An isoleucine on a beta strand lay at the heart of this site, offering a branched, nonpolar side chain amid aromatic, polar and charged neighbors. It belonged to a DUF4258 domain-containing protein from Campylobacterales, possibly represented here by a single domain, and the binder was a nanobody. The structures and binding outcomes were all computed, with no affinity measurement behind them.

Target sequence: MTKSSAKLFQCIKNAVLRGKVVWQKHALQRMIERGISRKEVKKGIMNGKVIENYFDDKPFPSLLVAYLEDLKPLHIVVSYSEEEEKCYVITAYRPGRNHFEDDLCTRRIQ

Starting nanobody: EVQLVESGGGLVQAGDSLRLSCTASGRTFSTLPVAWFRQAPGKEREFVSVIAWRYGYIDYADSVRGRFSISADSAKNTVYLQMNSLKPEDTAVYYCAVSTNFWALFEPREGEYDHWGQGTQVTVSS

The two are predicted to dock like this:
């Protein structure tokens, strides 16, 4: 399990390094509203950590990545297509304590 | 097997508000794309709104943007559609639908959704 997540995340990071990132229109619109640039998302992917796994997502598996090293914490939902060797940014947002514990990595129980 | 039950429909006057609910059984849909579609008499089902709560993903059809608002309560396994400033053109049967595929978030066509509720009638008189 952990090994599979680490492999998936490495594939995503390789896709970012190769410029194989697909930005969905809705995700870009929400990023603009939230003051999140494409550059910040790429930095967050390359330097963040996986905090949730969505291996059963269709059509491709997805990860929730947290990047908390900057003053503005960042969460990114990113998916990877093995066939295309591309990653897909589904969304990016600033995590809040209404949905996450104070560590901004642990999702609060419903 | 997921089952979906819509509620909250009714007869209202133009300018009124209604809140529709879609409650799922059998699965937690906080991780799945959930959409509202509507079908007026003699017309094809058309997309209204979509949410994927876990992703924080929300979108709307242009005809309802700014008037309708979608939300979720994962504890109740329920998705809501708040419909404000209703117009006679909003008269339709409203359906909630669930997909297992995140492409449904980006291409909101009825063929991308696997499970459907029975529908709830909304009628807006002039």
């Amino acid at each position: 399990m952990t090994k599979s997540s680490a492999k998936l995340f490495q594939c995503i990071k390789n896709a970012v390094l190769r410029g194989k990132v697909v930005w969905q229109k809705h995700a870009l619109q929400r990023m603009i509203e939230r003051g999140i640039s494409r550059k910040e998302v790429k930095k967050g992917i390359m330097n963040g950590k996986v905090i949730e796994n969505y291996f059963d997502d269709k059509p491709f598996p997805s990860l929730l990545v947290a990047y908390l090293e900057d003053l503005k914490p960042l969460h990114i939902v990113v998916s990877y297509s093995e066939e295309e060797e591309k990653c897909y940014v589904i969304t990016a947002y600033r995590p809040g304590r209404n949905h996450f514990e104070d560590d901004l990595c642990t999702r609060r129980i419903q | 097997e997921v089952q979906l039950v819509e509620s909250g429909g009714g007869l209202v006057q133009a300018g009124d508000s209604l809140r529709l609910s879609c409650t799922a059984s059998g699965r937690t849909f906080s991780t799945l794309p959930v959409a509202w579609f509507r079908q007026a008499p003699g017309k094809e089902r058309e997309f209204v709104s979509v949410i994927a709560w876990r992703y924080g993903y929300i979108d709307y059809a242009d005809s309802v943007r700014g008037r309708f608002s979608i939300s979720a309560d994962s504890a109740k396994n329920t998705v809501y559609l708040q419909m404000n400033s209703l117009k006679p053109e909003d008269t339709a049967v409203y359906y909630c639908a669930v997909s297992t595929n995140f492409w449904a978030l980006f291409e909101p066509r009825e063929g991308e959704y696997d499970h459907w509720g029975q529908g709830t009638q909304v009628t807006v008189s002039s």

Numbering ran sequentially along each chain, with no antibody scheme. The isoleucine was the target's Ile90. From the nanobody's CDR2 loop, Tyr55 lay against it and the target's Tyr54 and Val77. From CDR3, Phe102 reached between Ile90 and the target loop carrying Lys58, Pro59 and Phe60, while Phe106 covered Ile90 and Gln24. Each trial made substitutions in the working design, the nanobody predicted to be best so far, and was compared with it.

The first trial changed tyrosine 55 to arginine and phenylalanine 106 to tyrosine, and predicted affinity fell. Both original rings had rested on the target's Ile90, and Tyr55 had also hydrogen-bonded to the target's Asp57. The variant could not be placed reliably. A charge may have suited that largely nonpolar patch poorly, but the substitutions were not tested apart.

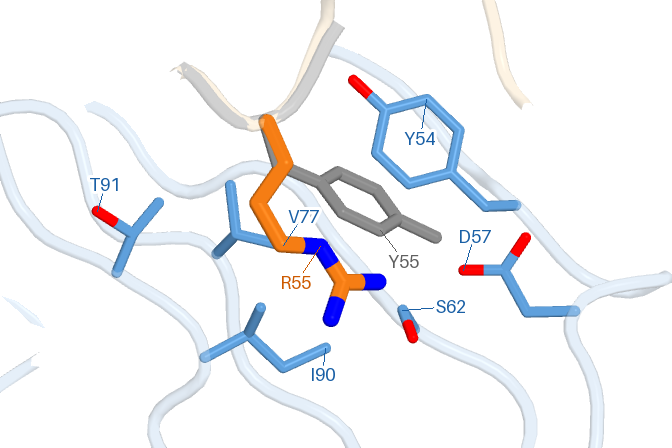
Tyrosine 55 to arginine, overlaid on the earlier pose near target Tyr54, Asp57 and Ile90, with the old side chain gray, the new one orange and target residues blue. Dashes in these pictures mark polar contacts in a single prediction; some don't hold up in repeat predictions, and the text doesn't count them.

Asparagine 101 to arginine with tryptophan 103 to arginine was disfavored by the calculation. Asn101 had only grazed the target's Lys58 and Pro59, whereas Trp103 had lain against Pro59 and Tyr88. No dependable complex emerged. Losing a ring and adding positive charge near a lysine were both plausible costs.

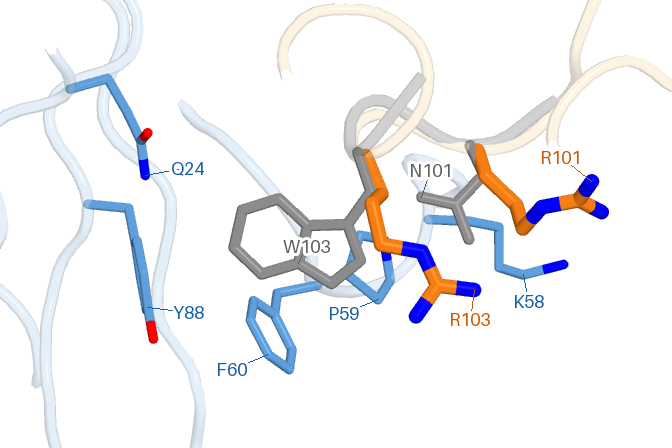
Asparagine 101 to arginine and tryptophan 103 to arginine, overlaid on the earlier pose beside target Lys58, Pro59 and Tyr88.

Arginine 54 to tryptophan, paired with tryptophan 103 to histidine, was predicted to bind worse. The nanobody's Arg54 had leaned on the target's Tyr54, close to the like charge of the target's Arg107. Removing that charge might have been useful, but histidine offered less surface to the target's Pro59 and Tyr88. With the pose uncertain, the cause stayed open.

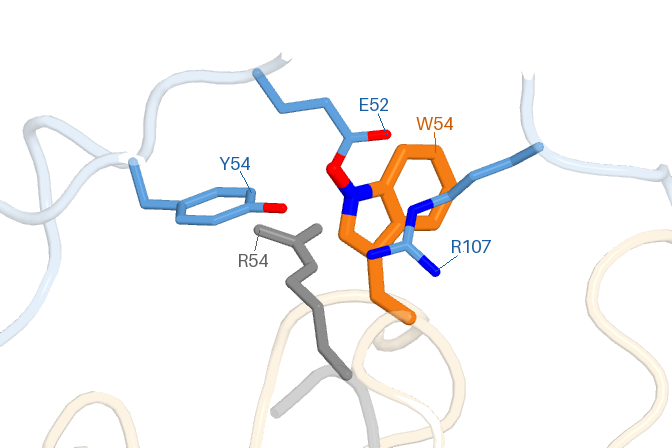
Arginine 54 to tryptophan near target Glu52, Tyr54 and Arg107.

With phenylalanine 102 to tryptophan and phenylalanine 106 to tryptophan, predicted affinity rose sharply. Trp102 kept the backbone-to-backbone hydrogen bond with the target's Lys58, extended its packing to Asp57 and Tyr88, and added hydrogen bonds to Ser79 and the backbone of Lys58 and Phe60. Trp106 still covered the target's Gln24 and Ile90, but now also reached Tyr88, hydrogen-bonded to the Ile90 backbone and used its own backbone to bond with Gln24. Elsewhere, the nanobody's Tyr57 settled against the target's Thr91.

Tryptophan brings a broader ring than phenylalanine and an NH donor, which probably suited nonpolar surfaces edged with backbone groups. The credit belonged to the pair, and both entered the working design.

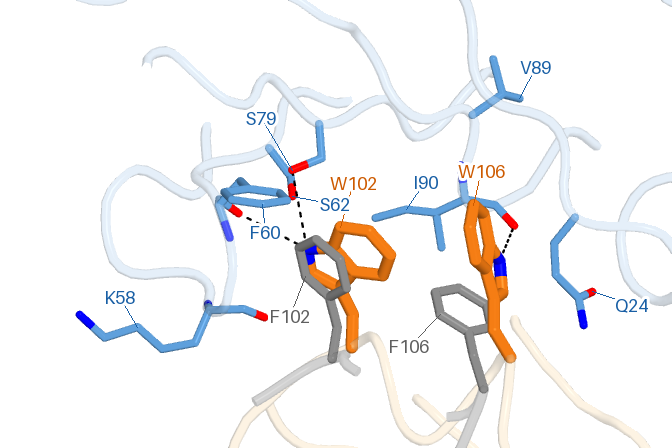
Phenylalanine 102 to tryptophan and phenylalanine 106 to tryptophan among target Gln24, Lys58, Phe60, Ser79 and Ile90.

The next trial, tyrosine 55 to glutamine with tryptophan 103 to tyrosine, was strongly disfavored by the calculation and gave no trustworthy pose. Glutamine could still offer hydrogen bonds but had no ring for the target's Tyr54 and Val77, and tyrosine offered a smaller face to Pro59 and Tyr88. Either loss could have mattered.

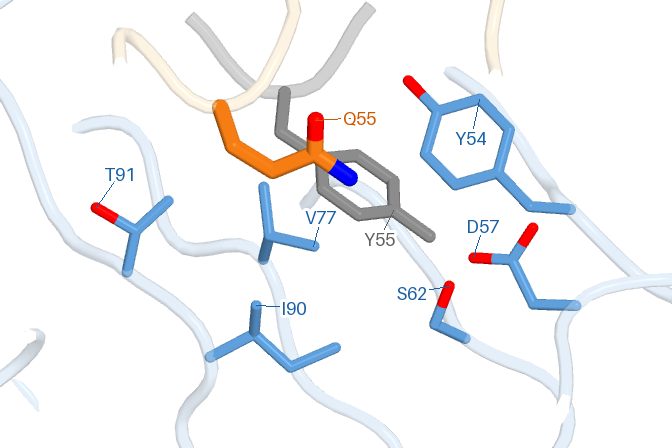
Tyrosine 55 to glutamine near target Tyr54, Asp57 and Val77.

Tyrosine 57 to aspartate with threonine 100 to arginine was expected to hurt considerably. The new aspartate traded packing on the target's Thr91 for hydrogen bonds to His26 and Thr91 and a salt bridge with Arg34. Arg100, like the threonine, only brushed the target's Lys58. The nanobody's Trp106 gained contact with His26 but lost its bond to Gln24. Polar contacts must repay the cost of shedding water, and these may not have done so.

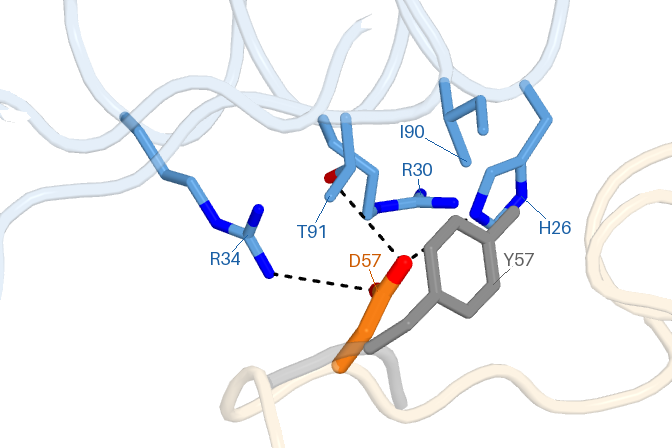
Tyrosine 57 to aspartate near target His26, Arg34 and Thr91.

Tyrosine 55 to phenylalanine, on its own, made predicted affinity fall steeply. This substitution kept the ring and removed only the hydroxyl, which had hydrogen-bonded to the target's Asp57. The model could no longer settle on a binding arrangement, suggesting that the position needed its polar tip as well as a ring.

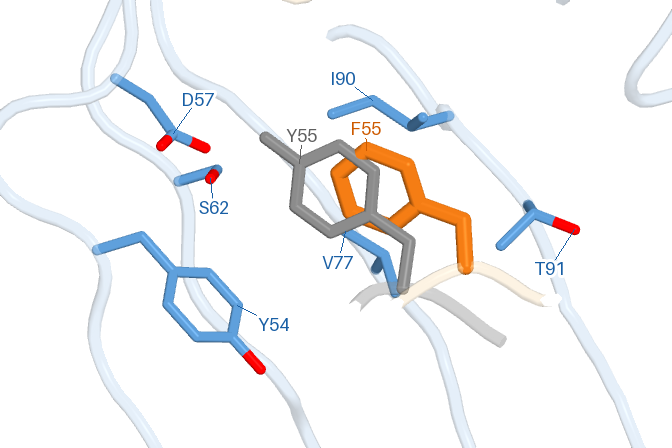
Tyrosine 55 to phenylalanine near target Tyr54, Asp57 and Ser62.

Leucine 105 to isoleucine was predicted to bind much worse. Leu105 had made only glancing contact with the target's Ile90, so its contacts did not explain why the pose became unreliable. Isoleucine branches closer to the backbone and may have disturbed the shape of CDR3.

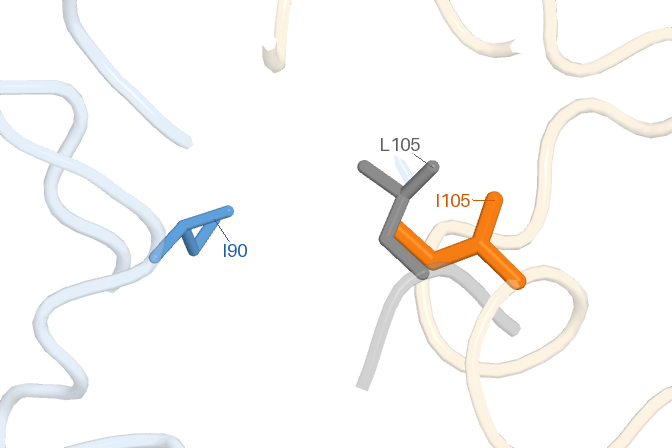
Leucine 105 to isoleucine beside target Ile90.

The calculation heavily disfavored tryptophan 106 to phenylalanine combined with glutamate 107 to tyrosine. Phe106 kept similar packing and added the target's Val89, but lost the hydrogen bond to the Ile90 backbone. Position 107 remained at the fringe of the target's Gln24. The nanobody's Tyr57 left Thr91, while Trp102 gained contact with Phe60. The missing ring NH was a likely cost, though the other substitution could have contributed.

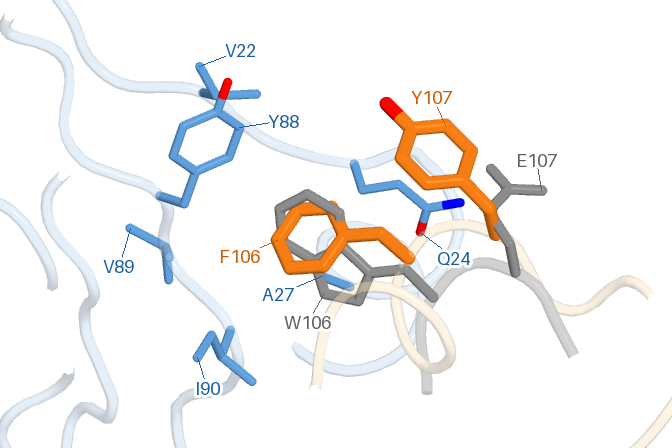
Tryptophan 106 to phenylalanine and glutamate 107 to tyrosine near target Gln24, Tyr88, Val89 and Ile90.

Glycine 56 to alanine left predicted affinity essentially unchanged. The added methyl turned a faint contact with the target's Tyr93 into packing. The nanobody's Arg54 also gained a salt bridge with the target's Asp56, and Trp102 met Phe60. These extra contacts brought no clear benefit, and the glycine stayed.

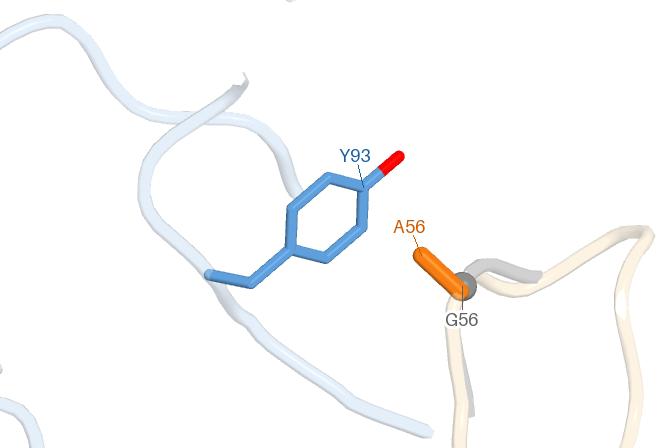
Glycine 56 to alanine beside target Tyr93.

Arginine 54 to tyrosine together with glycine 56 to serine was favored by the calculation. The nanobody's new Tyr54 gave up a salt bridge that the arginine had by then formed with the target's Asp57. It kept the packing on the target's Tyr54 and its own backbone's hydrogen bond to Arg107, and its backbone gained another to the target's Tyr54. Ser56 both touched and hydrogen-bonded to the target's Tyr93, while Tyr55 reached Ser62. A neutral ring near Arg107 and a small hydroxyl near Tyr93 were both plausible advantages, and the pair was carried forward.

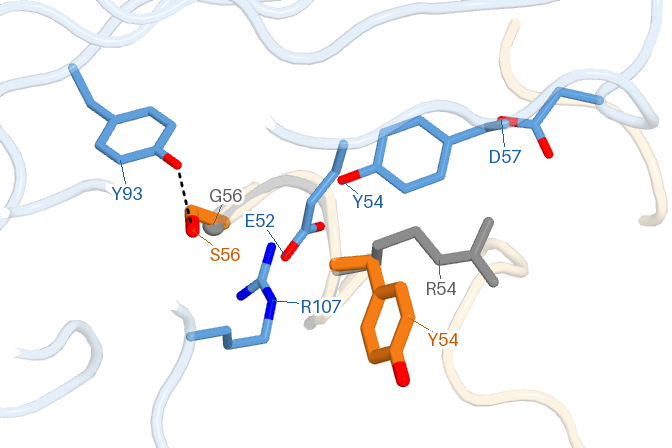
Arginine 54 to tyrosine and glycine 56 to serine near target Tyr54, Asp57, Tyr93 and Arg107.

After tyrosine 57 to leucine and aspartate 59 to asparagine, predicted affinity fell a long way. Leucine still sat on the target's Thr91, but the neutral Asn59 lost the salt bridge with Arg30 and scarcely reached it or His26. The nanobody's Trp106 met the target's Trp23 but lost its bond to the Ile90 backbone, and the backbone bond between the two chains' Tyr54 residues disappeared. The interface appeared to have shifted well beyond the substituted positions.

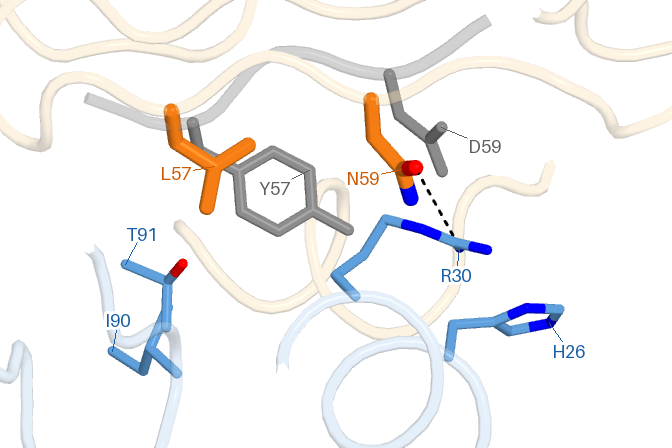
Tyrosine 57 to leucine and aspartate 59 to asparagine near target His26, Arg30 and Thr91.

Asparagine 101 to leucine was expected to help. Asn101 now lay against the target's Lys58 and Pro59, and leucine kept the same partners. A nonpolar side chain probably matched the proline ring and the lysine's hydrocarbon stem better than an amide did. In CDR1, Thr31 gained a hydrogen bond to the target's Asp57, while Tyr55 lost its packing on Ser62. Leu101 joined the working design.

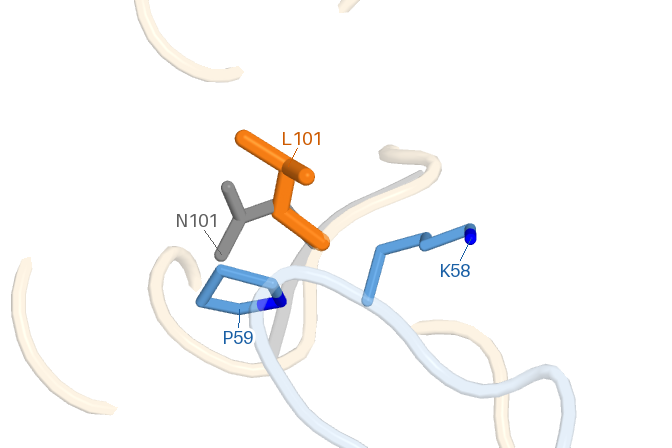
Asparagine 101 to leucine beside target Lys58 and Pro59.

Tyrosine 54 to serine with serine 56 to threonine was predicted to bind worse. Thr56 preserved both kinds of contact with the target's Tyr93. Ser54 still touched the target's Tyr54 and bonded through its backbone to Arg107, but no longer packed against that arginine. The lost ring was the more visible explanation, although it was not isolated.

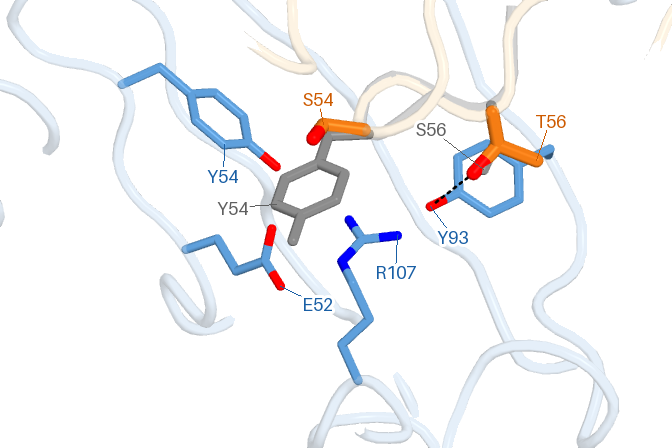
Tyrosine 54 to serine and serine 56 to threonine near target Tyr54, Tyr93 and Arg107.

Predicted affinity fell sharply with tryptophan 102 to proline and tryptophan 106 to phenylalanine, and no credible complex was found. Proline lacks both the large ring and a backbone NH, so it probably could not reproduce the bonding to the target's Lys58, Phe60 and Ser79. Phenylalanine again lacked a donor for the Ile90 backbone.

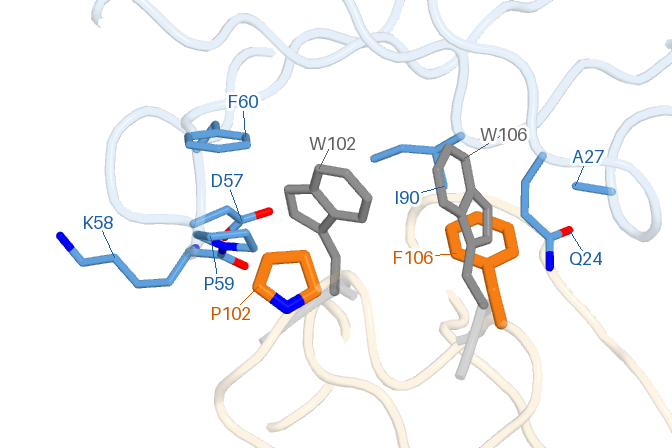
Tryptophan 102 to proline and tryptophan 106 to phenylalanine, overlaid on the earlier pose near target Gln24, Lys58, Phe60 and Ile90.

Tyrosine 55 to isoleucine alongside tryptophan 102 to arginine was expected to hurt badly. Tyr55 had been hydrogen-bonding to the target's Asp57 and Ser62, which an isoleucine side chain cannot do, and Trp102 had spanned the surface from Pro59 to Ile90. Without those rings, the placement was too uncertain to interpret.

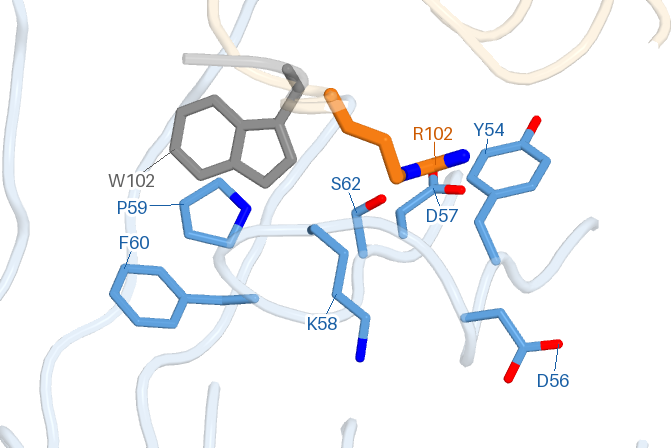
Tryptophan 102 to arginine, overlaid on the earlier pose near target Asp57, Lys58, Pro59 and Phe60.

Tryptophan 102 to arginine alone was also strongly disfavored by the calculation, again without a dependable pose. This substitution was therefore enough to cause a large predicted loss. Arginine can donate hydrogen bonds, but its flexible, charged side chain was probably a poor replacement for a broad ring among the target's Lys58, Pro59, Tyr88 and Ile90.

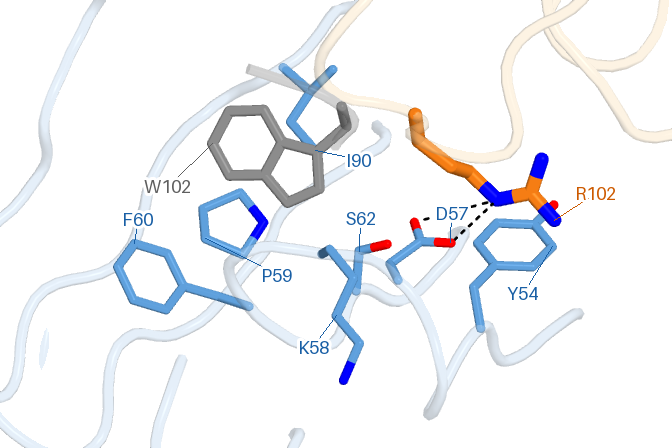
Tryptophan 102 to arginine near target Lys58, Pro59, Phe60 and Ile90.

Tyrosine 55 to phenylalanine with aspartate 59 to asparagine was predicted to bind far worse. Tyr55 lost the hydroxyl that served the target's Asp57 and Ser62, while Asp59, now touching and hydrogen-bonding to the target's His26, lost its charge. The pose was unresolved. Since removing that hydroxyl had already been costly alone, this trial said little about position 59.

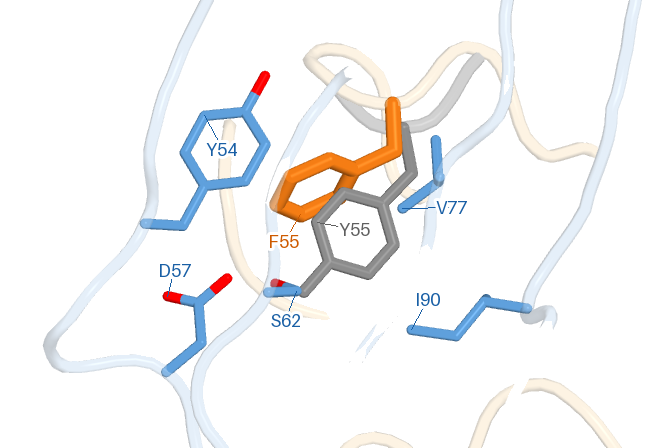
Tyrosine 55 to phenylalanine, overlaid on the earlier pose near target Tyr54, Asp57 and Ser62.

The best design overall was the one reached with asparagine 101 to leucine. It also carried arginine 54 to tyrosine, glycine 56 to serine, phenylalanine 102 to tryptophan and phenylalanine 106 to tryptophan. It was predicted to bind far better than the start, with a confidently modelled interface.

Final nanobody: EVQLVESGGGLVQAGDSLRLSCTASGRTFSTLPVAWFRQAPGKEREFVSVIAWYYSYIDYADSVRGRFSISADSAKNTVYLQMNSLKPEDTAVYYCAVSTLWWALWEPREGEYDHWGQGTQVTVSS

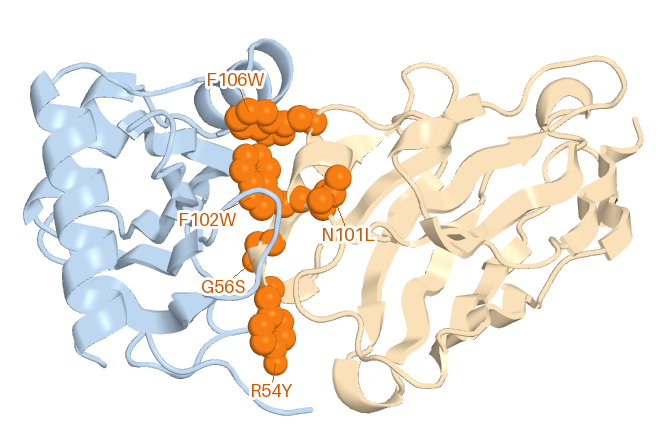
The whole final complex, with the target pale blue, the nanobody pale orange and side chains that differ from the start shown as orange spheres.

Against this target, the predictions favored aromatic side chains that could also hydrogen-bond, gathered around Ile90. The nanobody's Trp102 served the target's Lys58 to Phe60 loop and Ser79, Trp106 served Gln24 and the Ile90 backbone, and Tyr55 covered Tyr54 and Val77 while bonding to Asp57 and Ser62. Around this core, they favored a nonpolar Leu101 against the target's Lys58 and Pro59 and, as a pair, a tyrosine at 54 near Arg107 with a serine at 56 near Tyr93.

The predictions also supported keeping the nanobody's Trp103, Tyr57 and Asp59, though these were only ever changed alongside other residues. The clearest things to avoid were removing the Tyr55 hydroxyl, putting arginine at 102 and replacing Leu105 with isoleucine. Every variant that introduced an arginine or shrank an interface ring was disfavored by the calculation, and a new salt bridge did not guarantee a predicted gain.